Biochemist: The target is the RNA polymerase ECF-type sigma factor from Bacteroides pyogenes.

Target sequence: MENEIELIKGCRAGSDSARKQLYTLYSQRMLAVCFRYTGDMDAAHDVLHDAFIKIFTNFSFRGDSSLTTWITRVMVTQSIDYLRREKKMSRLVVHEEQLPEVPDLPDMRERRSPKSN

Starting binder: MSEEKKKEYKKRLDELKDEMLDEMEEVLKAADDDFSDETMAKILKELMSIMNKFGKRKNELRREYLQ

Computed backbone of the complex, before any changes:
């Protein structure tokens, strides 16, 4: 709770430490989200990287949703924009490859599920 | 499959991709003013439904060119 508040404050202020922390918290999960649309891991990495650059350049989170939901919306939007720029159907791998299961969005009205290490 | 058929197949795949992306972009545009967690879950469901629909159409198109 307080860590998330400080993270948001740091990202708004352009703190490199906060930016790294945000990336660390979300990058693997958001890579899976991007891959769901791109179907190509190199493309998913490119989309993820570009999306985080946009997030850091203009950190516009308004608090109308969970942070997870907001970041996910950025990733989905960037993935679809990428696919429009790439006009090759060979990069759309839907139902023909083994895709990692993309987790459902957590219900952020409840609580965060702690992950044991 | 002949080179002429391969070229035709690739063209129809590209057209199918454009149709899918048009539908997906409309879903995102329609929800642009609503930033709730519930709306995002609905958007993801709709986008997946669109992808499944076009995946089926892709498979049907591939079968057309195999025979």
């Amino acid at each position: 709770m307080e860590n998330e508040i400080e993270l948001i404050k740091g990202c708004r202020a352009g703190s490199d430490s906060a930016r790294k922390q945000l990336y660390t918290l979300y990058s693997q999960r958001m890579l899976a989200v991007c891959f769901r649309y791109t179907g190509d891991m190199d493309a998913a990495h490119d989309v993820l990287h570009d999306a985080f650059i946009k997030i850091f350049t203009n950190f516009s989170f308004r608090g109308d949703s969970s942070l997870t939901t907001w970041i996910t919306r950025v990733m989905v939007t960037q993935s679809i924009d990428y696919l429009r720029r790439e006009k090759k159907m060979s990069r759309l791998v839907v139902h023909e490859e083994q895709l990692p299961e993309v987790p459902d969005l957590p219900d952020m009205r409840e609580r965060r599920s702690p992950k044991s290490n | 499959m002949s080179e002429e058929k391969k070229k035709e197949y690739k063209k129809r795949l590209d057209e199918l991709k454009d149709e899918m992306l048009d539908e997906m972009e409309e879903v995102l545009k329609a929800a642009d003013d609503d930033f709730s967690d519930e709306t995002m879950a609905k958007i993801l469901k709709e986008l997946m439904s669109i992808m499944n629909k076009f995946g089926k159409r892709k498979n049907e198109l591939r079968r057309e060119y195999l025979q």

Structural biologist: All structures and outcomes here come from a prediction model rather than measurement, and real binding may differ.

Biochemist: What does M51F, in the binder's second helix, do?

Structural biologist: It underperforms the starting design in silico. Phe51 rests against the target's Tyr37 just as methionine does, but the binder's Leu47 loses its contact with that tyrosine. The rigid ring may crowd a spot that flexible methionine can share. A new backbone hydrogen bond from the binder's Phe35 to the target's Ser65 does not compensate, so Met51 stays.

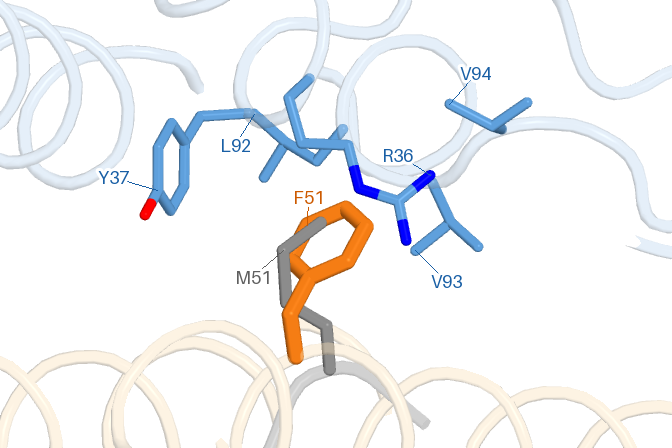
M51F near the target's Arg36, Tyr37 and Leu92, with the old side chain gray, the new one orange and target residues blue. The close-ups each come from a single predicted structure, whose polar contacts are dashed; the text follows the consensus of the predictions, so the two can differ.

Biochemist: And L47W, one turn earlier in that helix?

Structural biologist: The variant ranks far lower. Leu47 sits against the target's Tyr37 and Ile80, whereas with tryptophan the model cannot place the binder reliably. I infer that the indole is too bulky for this hydrophobic patch, and leucine is kept.

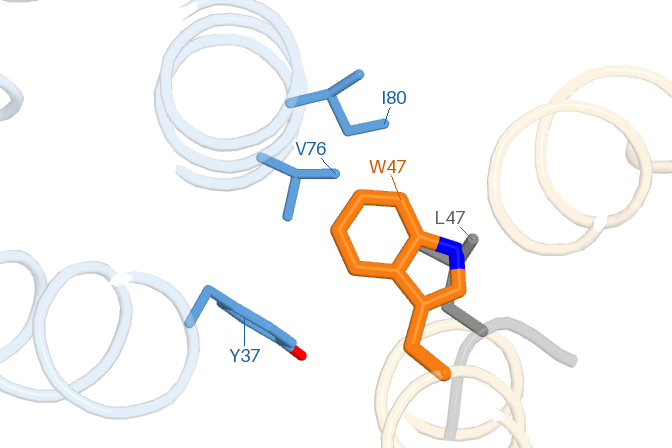
L47W with the target's Tyr37, Val76 and Ile80.

Biochemist: What about N52K, also in the second helix?

Structural biologist: Predicted binding is essentially unchanged. Asn52 only grazes the target's His95, and lysine finds no lasting partner. The binder's Met40 gains a contact with the target's Thr72, to no evident benefit, so the starting design remains the current lead.

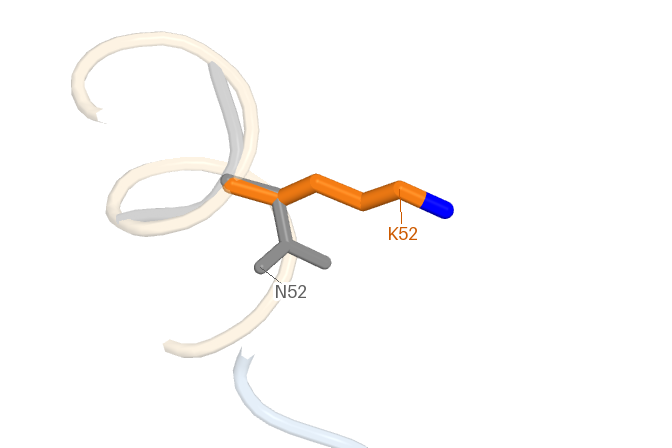
N52K, with the old binder laid onto the new pose and no target residue near enough to draw.

Biochemist: How does E25D fare in the first helix?

Structural biologist: The modelled interaction gets weaker. Aspartate keeps the salt bridge that Glu25 makes with the target's Arg84, but the binder's Asp18 loses its own bridge to that arginine. Perhaps the shorter side chain draws Arg84 away from Asp18, which would make reach matter as well as charge. Glu25 stays.

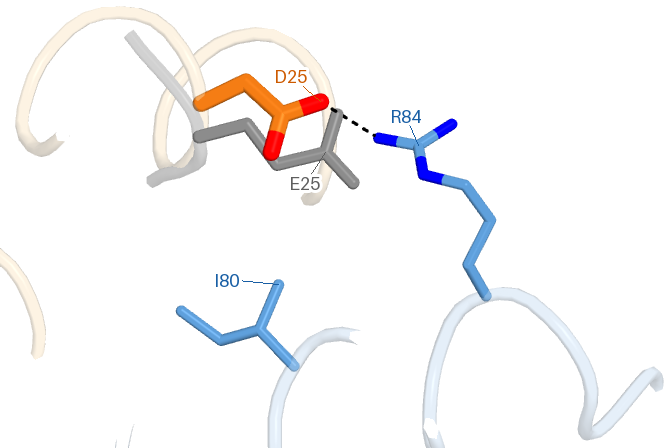
E25D with the target's Ile80 and Arg84.

Biochemist: What happens with M48E, in the second helix?

Structural biologist: It outperforms the starting design in silico and becomes the current lead. Met48 merely lies against the target's Arg36, while glutamate forms a salt bridge with it. The binder also repositions: its Phe35 gains a backbone hydrogen bond to the target's Ser65 and contact with Trp70, and its Met40 meets the target's Thr72, though its Lys17 leaves the target's Met89. A polar side chain plausibly suits this charged neighbourhood, but with so much moving, I cannot credit the bridge itself.

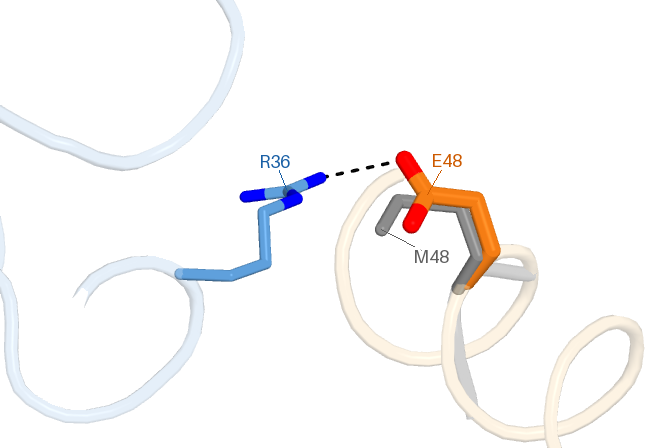
M48E with the target's Arg36, the old binder laid onto the new pose.

Biochemist: On that background, what does K17M do in the first helix?

Structural biologist: It ranks about level with the current lead. Lys17 donates a hydrogen bond to the backbone of the target's Leu83. Methionine cannot, but it nestles against the target's Leu83, Lys87 and Leu99. The trade appears even, and lysine stays.

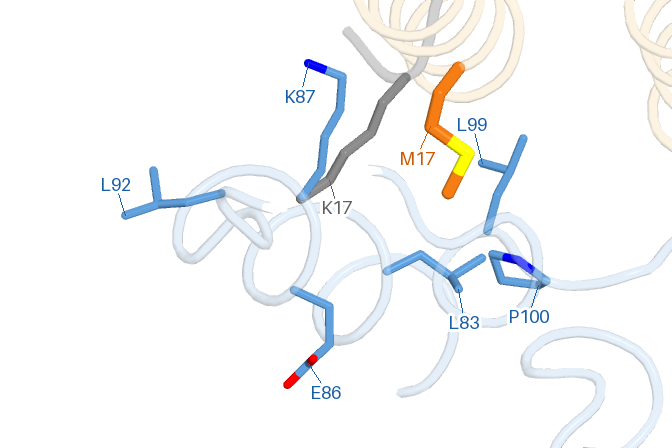
K17M with target residues including Leu83, Lys87 and Leu99.

Biochemist: And L66F, at the binder's C-terminal end?

Structural biologist: Predicted binding holds steady. Neither leucine nor phenylalanine keeps any consistent contact with the target, so the ring seems to have nothing to work with. It is not adopted.

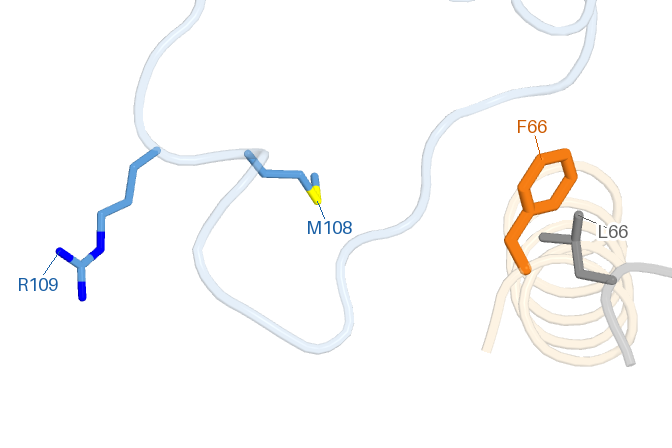
L66F with the target's Met108 and Arg109.

Biochemist: What does L47W do now that the binder has Glu48?

Structural biologist: The modelled interface deteriorates sharply. Trp47 retains leucine's contact with the target's Tyr37 but not with Ile80, and the binder is displaced. Its Met24 and Leu28 also come off Ile80, and its Ala31 loses a backbone hydrogen bond to the target's Arg73. Only the binder's Glu25 gains contact, with Ile80. One oversized residue seems to pry the first helix off the hydrophobic patch, so Leu47 remains.

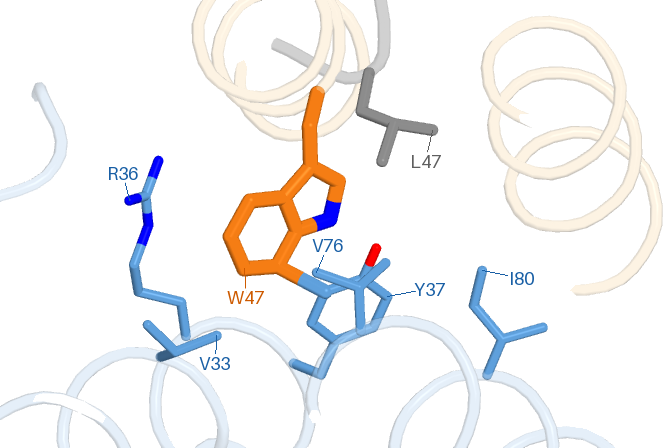
L47W with target residues including Tyr37, Val76 and Ile80.

Biochemist: How about D14L, in the first helix?

Structural biologist: There is no real change in rank. Asp14 leans on the target's Met89, while leucine just brushes Lys87. The binder moves, and its Phe35, Met40 and Ile43 lose contact with the target's Trp70, Thr72 and Arg73, respectively, at no apparent cost. Asp14 stays.

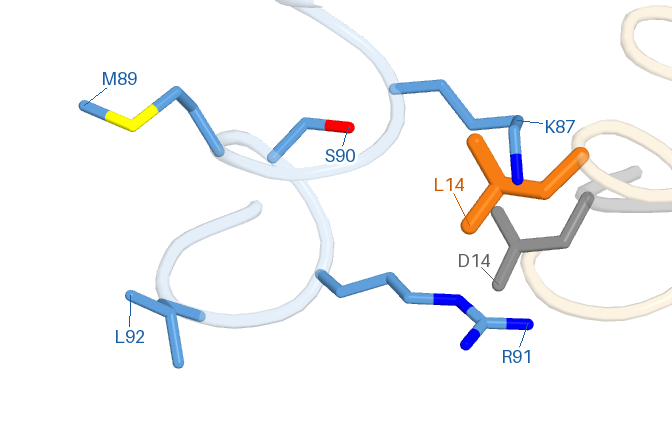
D14L with target residues including Lys87, Met89 and Ser90.

Biochemist: And D14F at the same position?

Structural biologist: That performs on a par with the current lead in silico. Phenylalanine preserves aspartate's contact with the target's Met89. As the binder resettles, its Glu25 reaches the target's Ile80 but nears the like-charged Asp81, while its Phe35, Ile43 and Lys58 lose contacts. Neither hydrophobic replacement seems to offer anything here, so aspartate is kept.

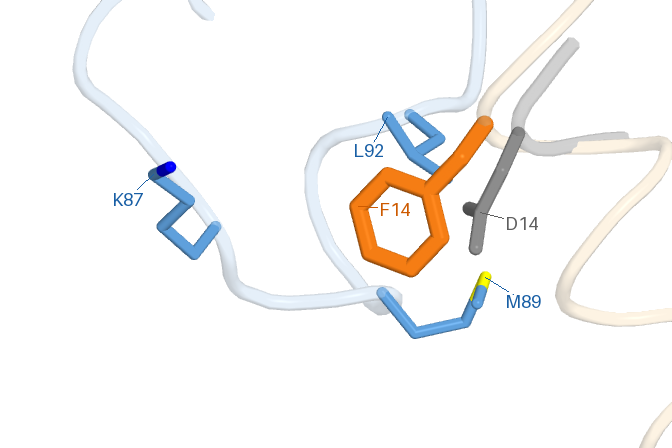
D14F with the target's Lys87, Met89 and Leu92.

Biochemist: What does N52K do alongside Glu48?

Structural biologist: Again, predicted binding is much the same. Neither side chain engages the target consistently. The binder's placement changes, and its Ala31 and Asp34 lose backbone hydrogen bonds to the target's Arg73, so those bonds may be individually dispensable. Asn52 stays.

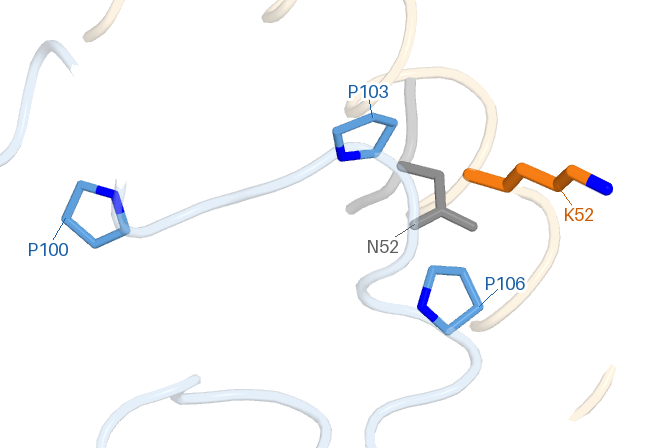
N52K with the target's Pro100, Pro103 and Pro106.

Biochemist: What about R63A, late in the second helix?

Structural biologist: The modelled interaction is neither stronger nor weaker. Arg63 has no regular target partner, and neither does alanine, which probably explains the indifference. The binder moves and its Asp34, Asp37 and Met40 each shed a contact, but the current lead stands.

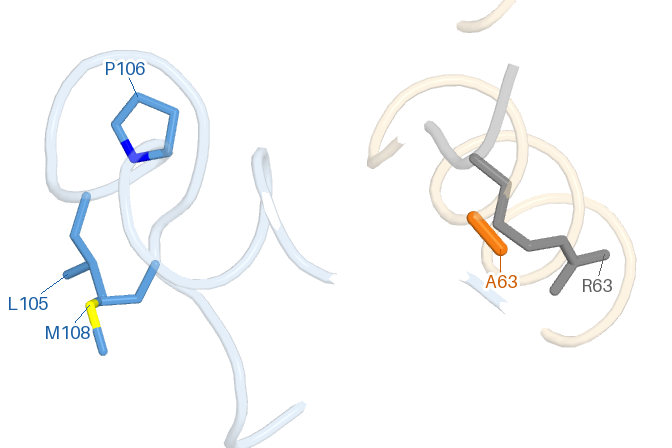
R63A with the target's Leu105, Pro106 and Met108.

Biochemist: And K58L, in the same helix?

Structural biologist: It ranks about the same. Lys58 hydrogen bonds to the backbone of the target's Glu96 and lies along Glu96 and Leu99. With the binder repositioned, leucine touches the target's Val94 instead. This stretch of target seems to accept either arrangement, and lysine is retained.

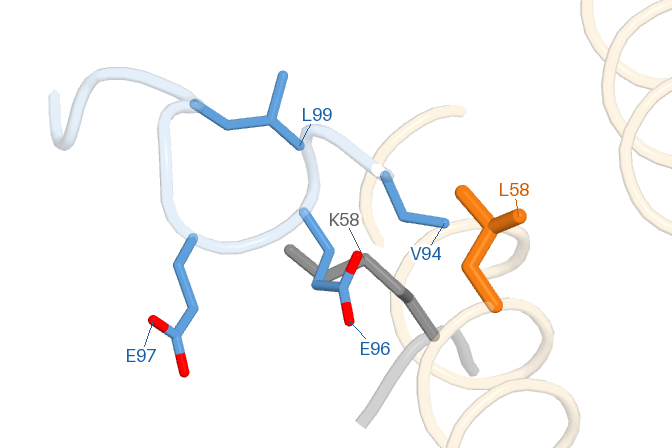
K58L with the target's Val94, Glu96, Glu97 and Leu99.

Biochemist: What comes of L13A, in the first helix?

Structural biologist: Predicted binding hardly moves. In the current lead, Leu13 only skims the target's Glu96, so alanine, with no stable contact, likely gives up little. The binder shifts, losing the bond from its Ala31 to the target's Arg73 and the contact of its Phe35 with the target's Trp70. Leu13 stays.

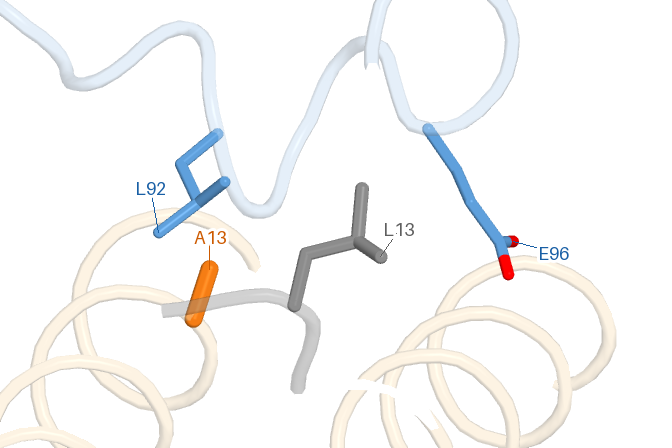
L13A with the target's Leu92 and Glu96.

Biochemist: What about reversing a charge with E48K?

Structural biologist: The variant ranks roughly level with the current lead. The salt bridge to the target's Arg36 gives way to two positive charges close together, and the binder moves, with its Asp37 and Lys58 each losing a contact. The contacts do not explain this tolerance, and it argues against the bridge as the source of the earlier gain. Having a polar residue in place of methionine may matter more than the sign of its charge. Glu48 stays.

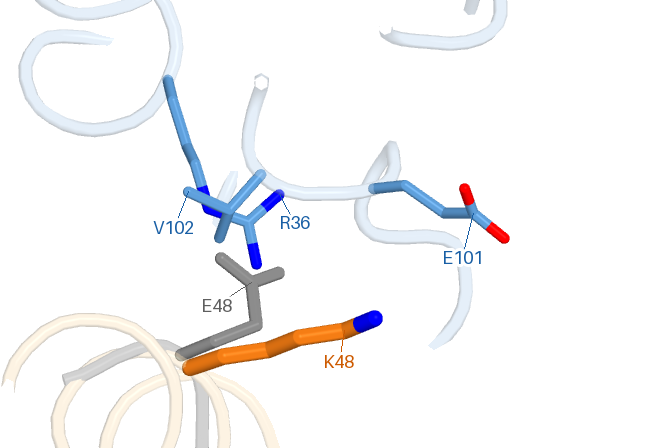
E48K with the target's Arg36, Glu101 and Val102, the old binder laid onto the new pose.

Biochemist: And F35P, in the loop between the binder's helices?

Structural biologist: The modelled interface improves, making this the current lead. Phe35 contacts the target's Trp70 and Arg73 and makes a backbone hydrogen bond to Ser65, whereas proline sits against the target's Asp64. The binder reseats, bringing its Leu28 onto the target's Val76 and its Ala31 against Arg73. In exchange, its Asp34, Met40 and Ile43 each lose an interaction, and its Glu25 nears the target's Asp81. Proline may stiffen the turn and let the first helix settle closer, though that is an inference.

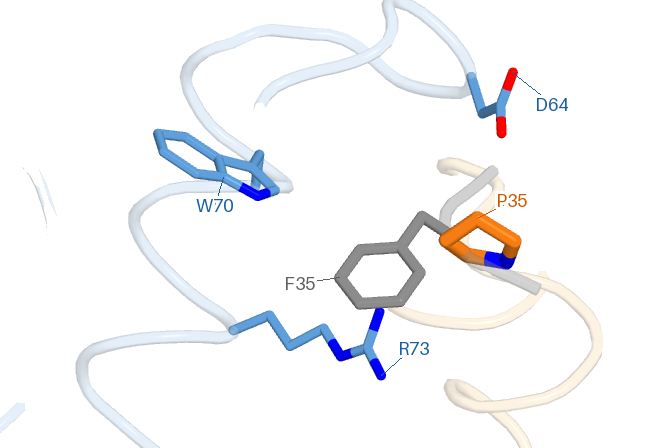
F35P with the target's Asp64, Trp70 and Arg73.

Biochemist: Which design is best overall?

Structural biologist: M48E+F35P, which ranks far higher than the start and has a confidently predicted interface.

Its sequence: MSEEKKKEYKKRLDELKDEMLDEMEEVLKAADDDPSDETMAKILKELESIMNKFGKRKNELRREYLQ

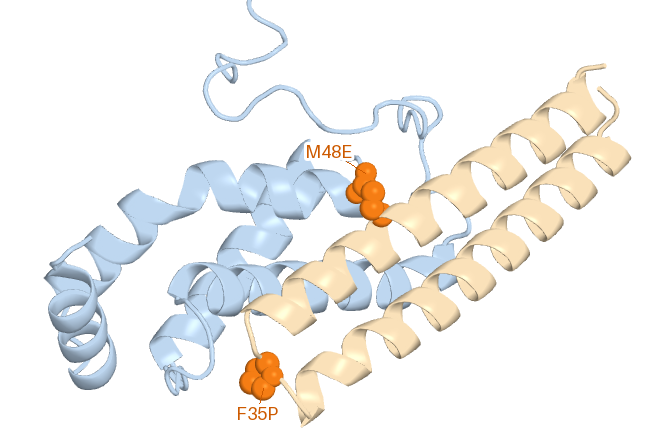
The whole final complex, with the target pale blue, the binder pale orange and the side chains that differ from the start as orange spheres.

Biochemist: So what does this target want from a binder?

Structural biologist: The predictions favor aliphatic side chains over the target's Tyr37, Val76, Ile80 and Leu83, supplied by the binder's Leu21, Met24, Leu28, Leu47 and Met51. The binder's Met40 and Leu44 extend that cover to the target's Thr69, Thr72 and Arg73.

Polar contacts surround this core. The binder's Asp18, Asp22 and Glu25 pair with the target's Arg84, its Asp32 pairs with the target's Arg73, and its Asp37 hydrogen bonds to the target's Ser66 and Thr69. Of these positions only 25 is varied, and there glutamate is preferred to aspartate. The predictions also favor proline at binder position 35 and a charged residue at 48, with glutamate and lysine about equal.

The substitutions at binder positions 13, 14, 17, 52, 58, 63 and 66 make little predicted difference. What to avoid is shortening Glu25 or putting aromatic bulk against the target's Tyr37, whether phenylalanine at binder position 51 or, above all, tryptophan at 47.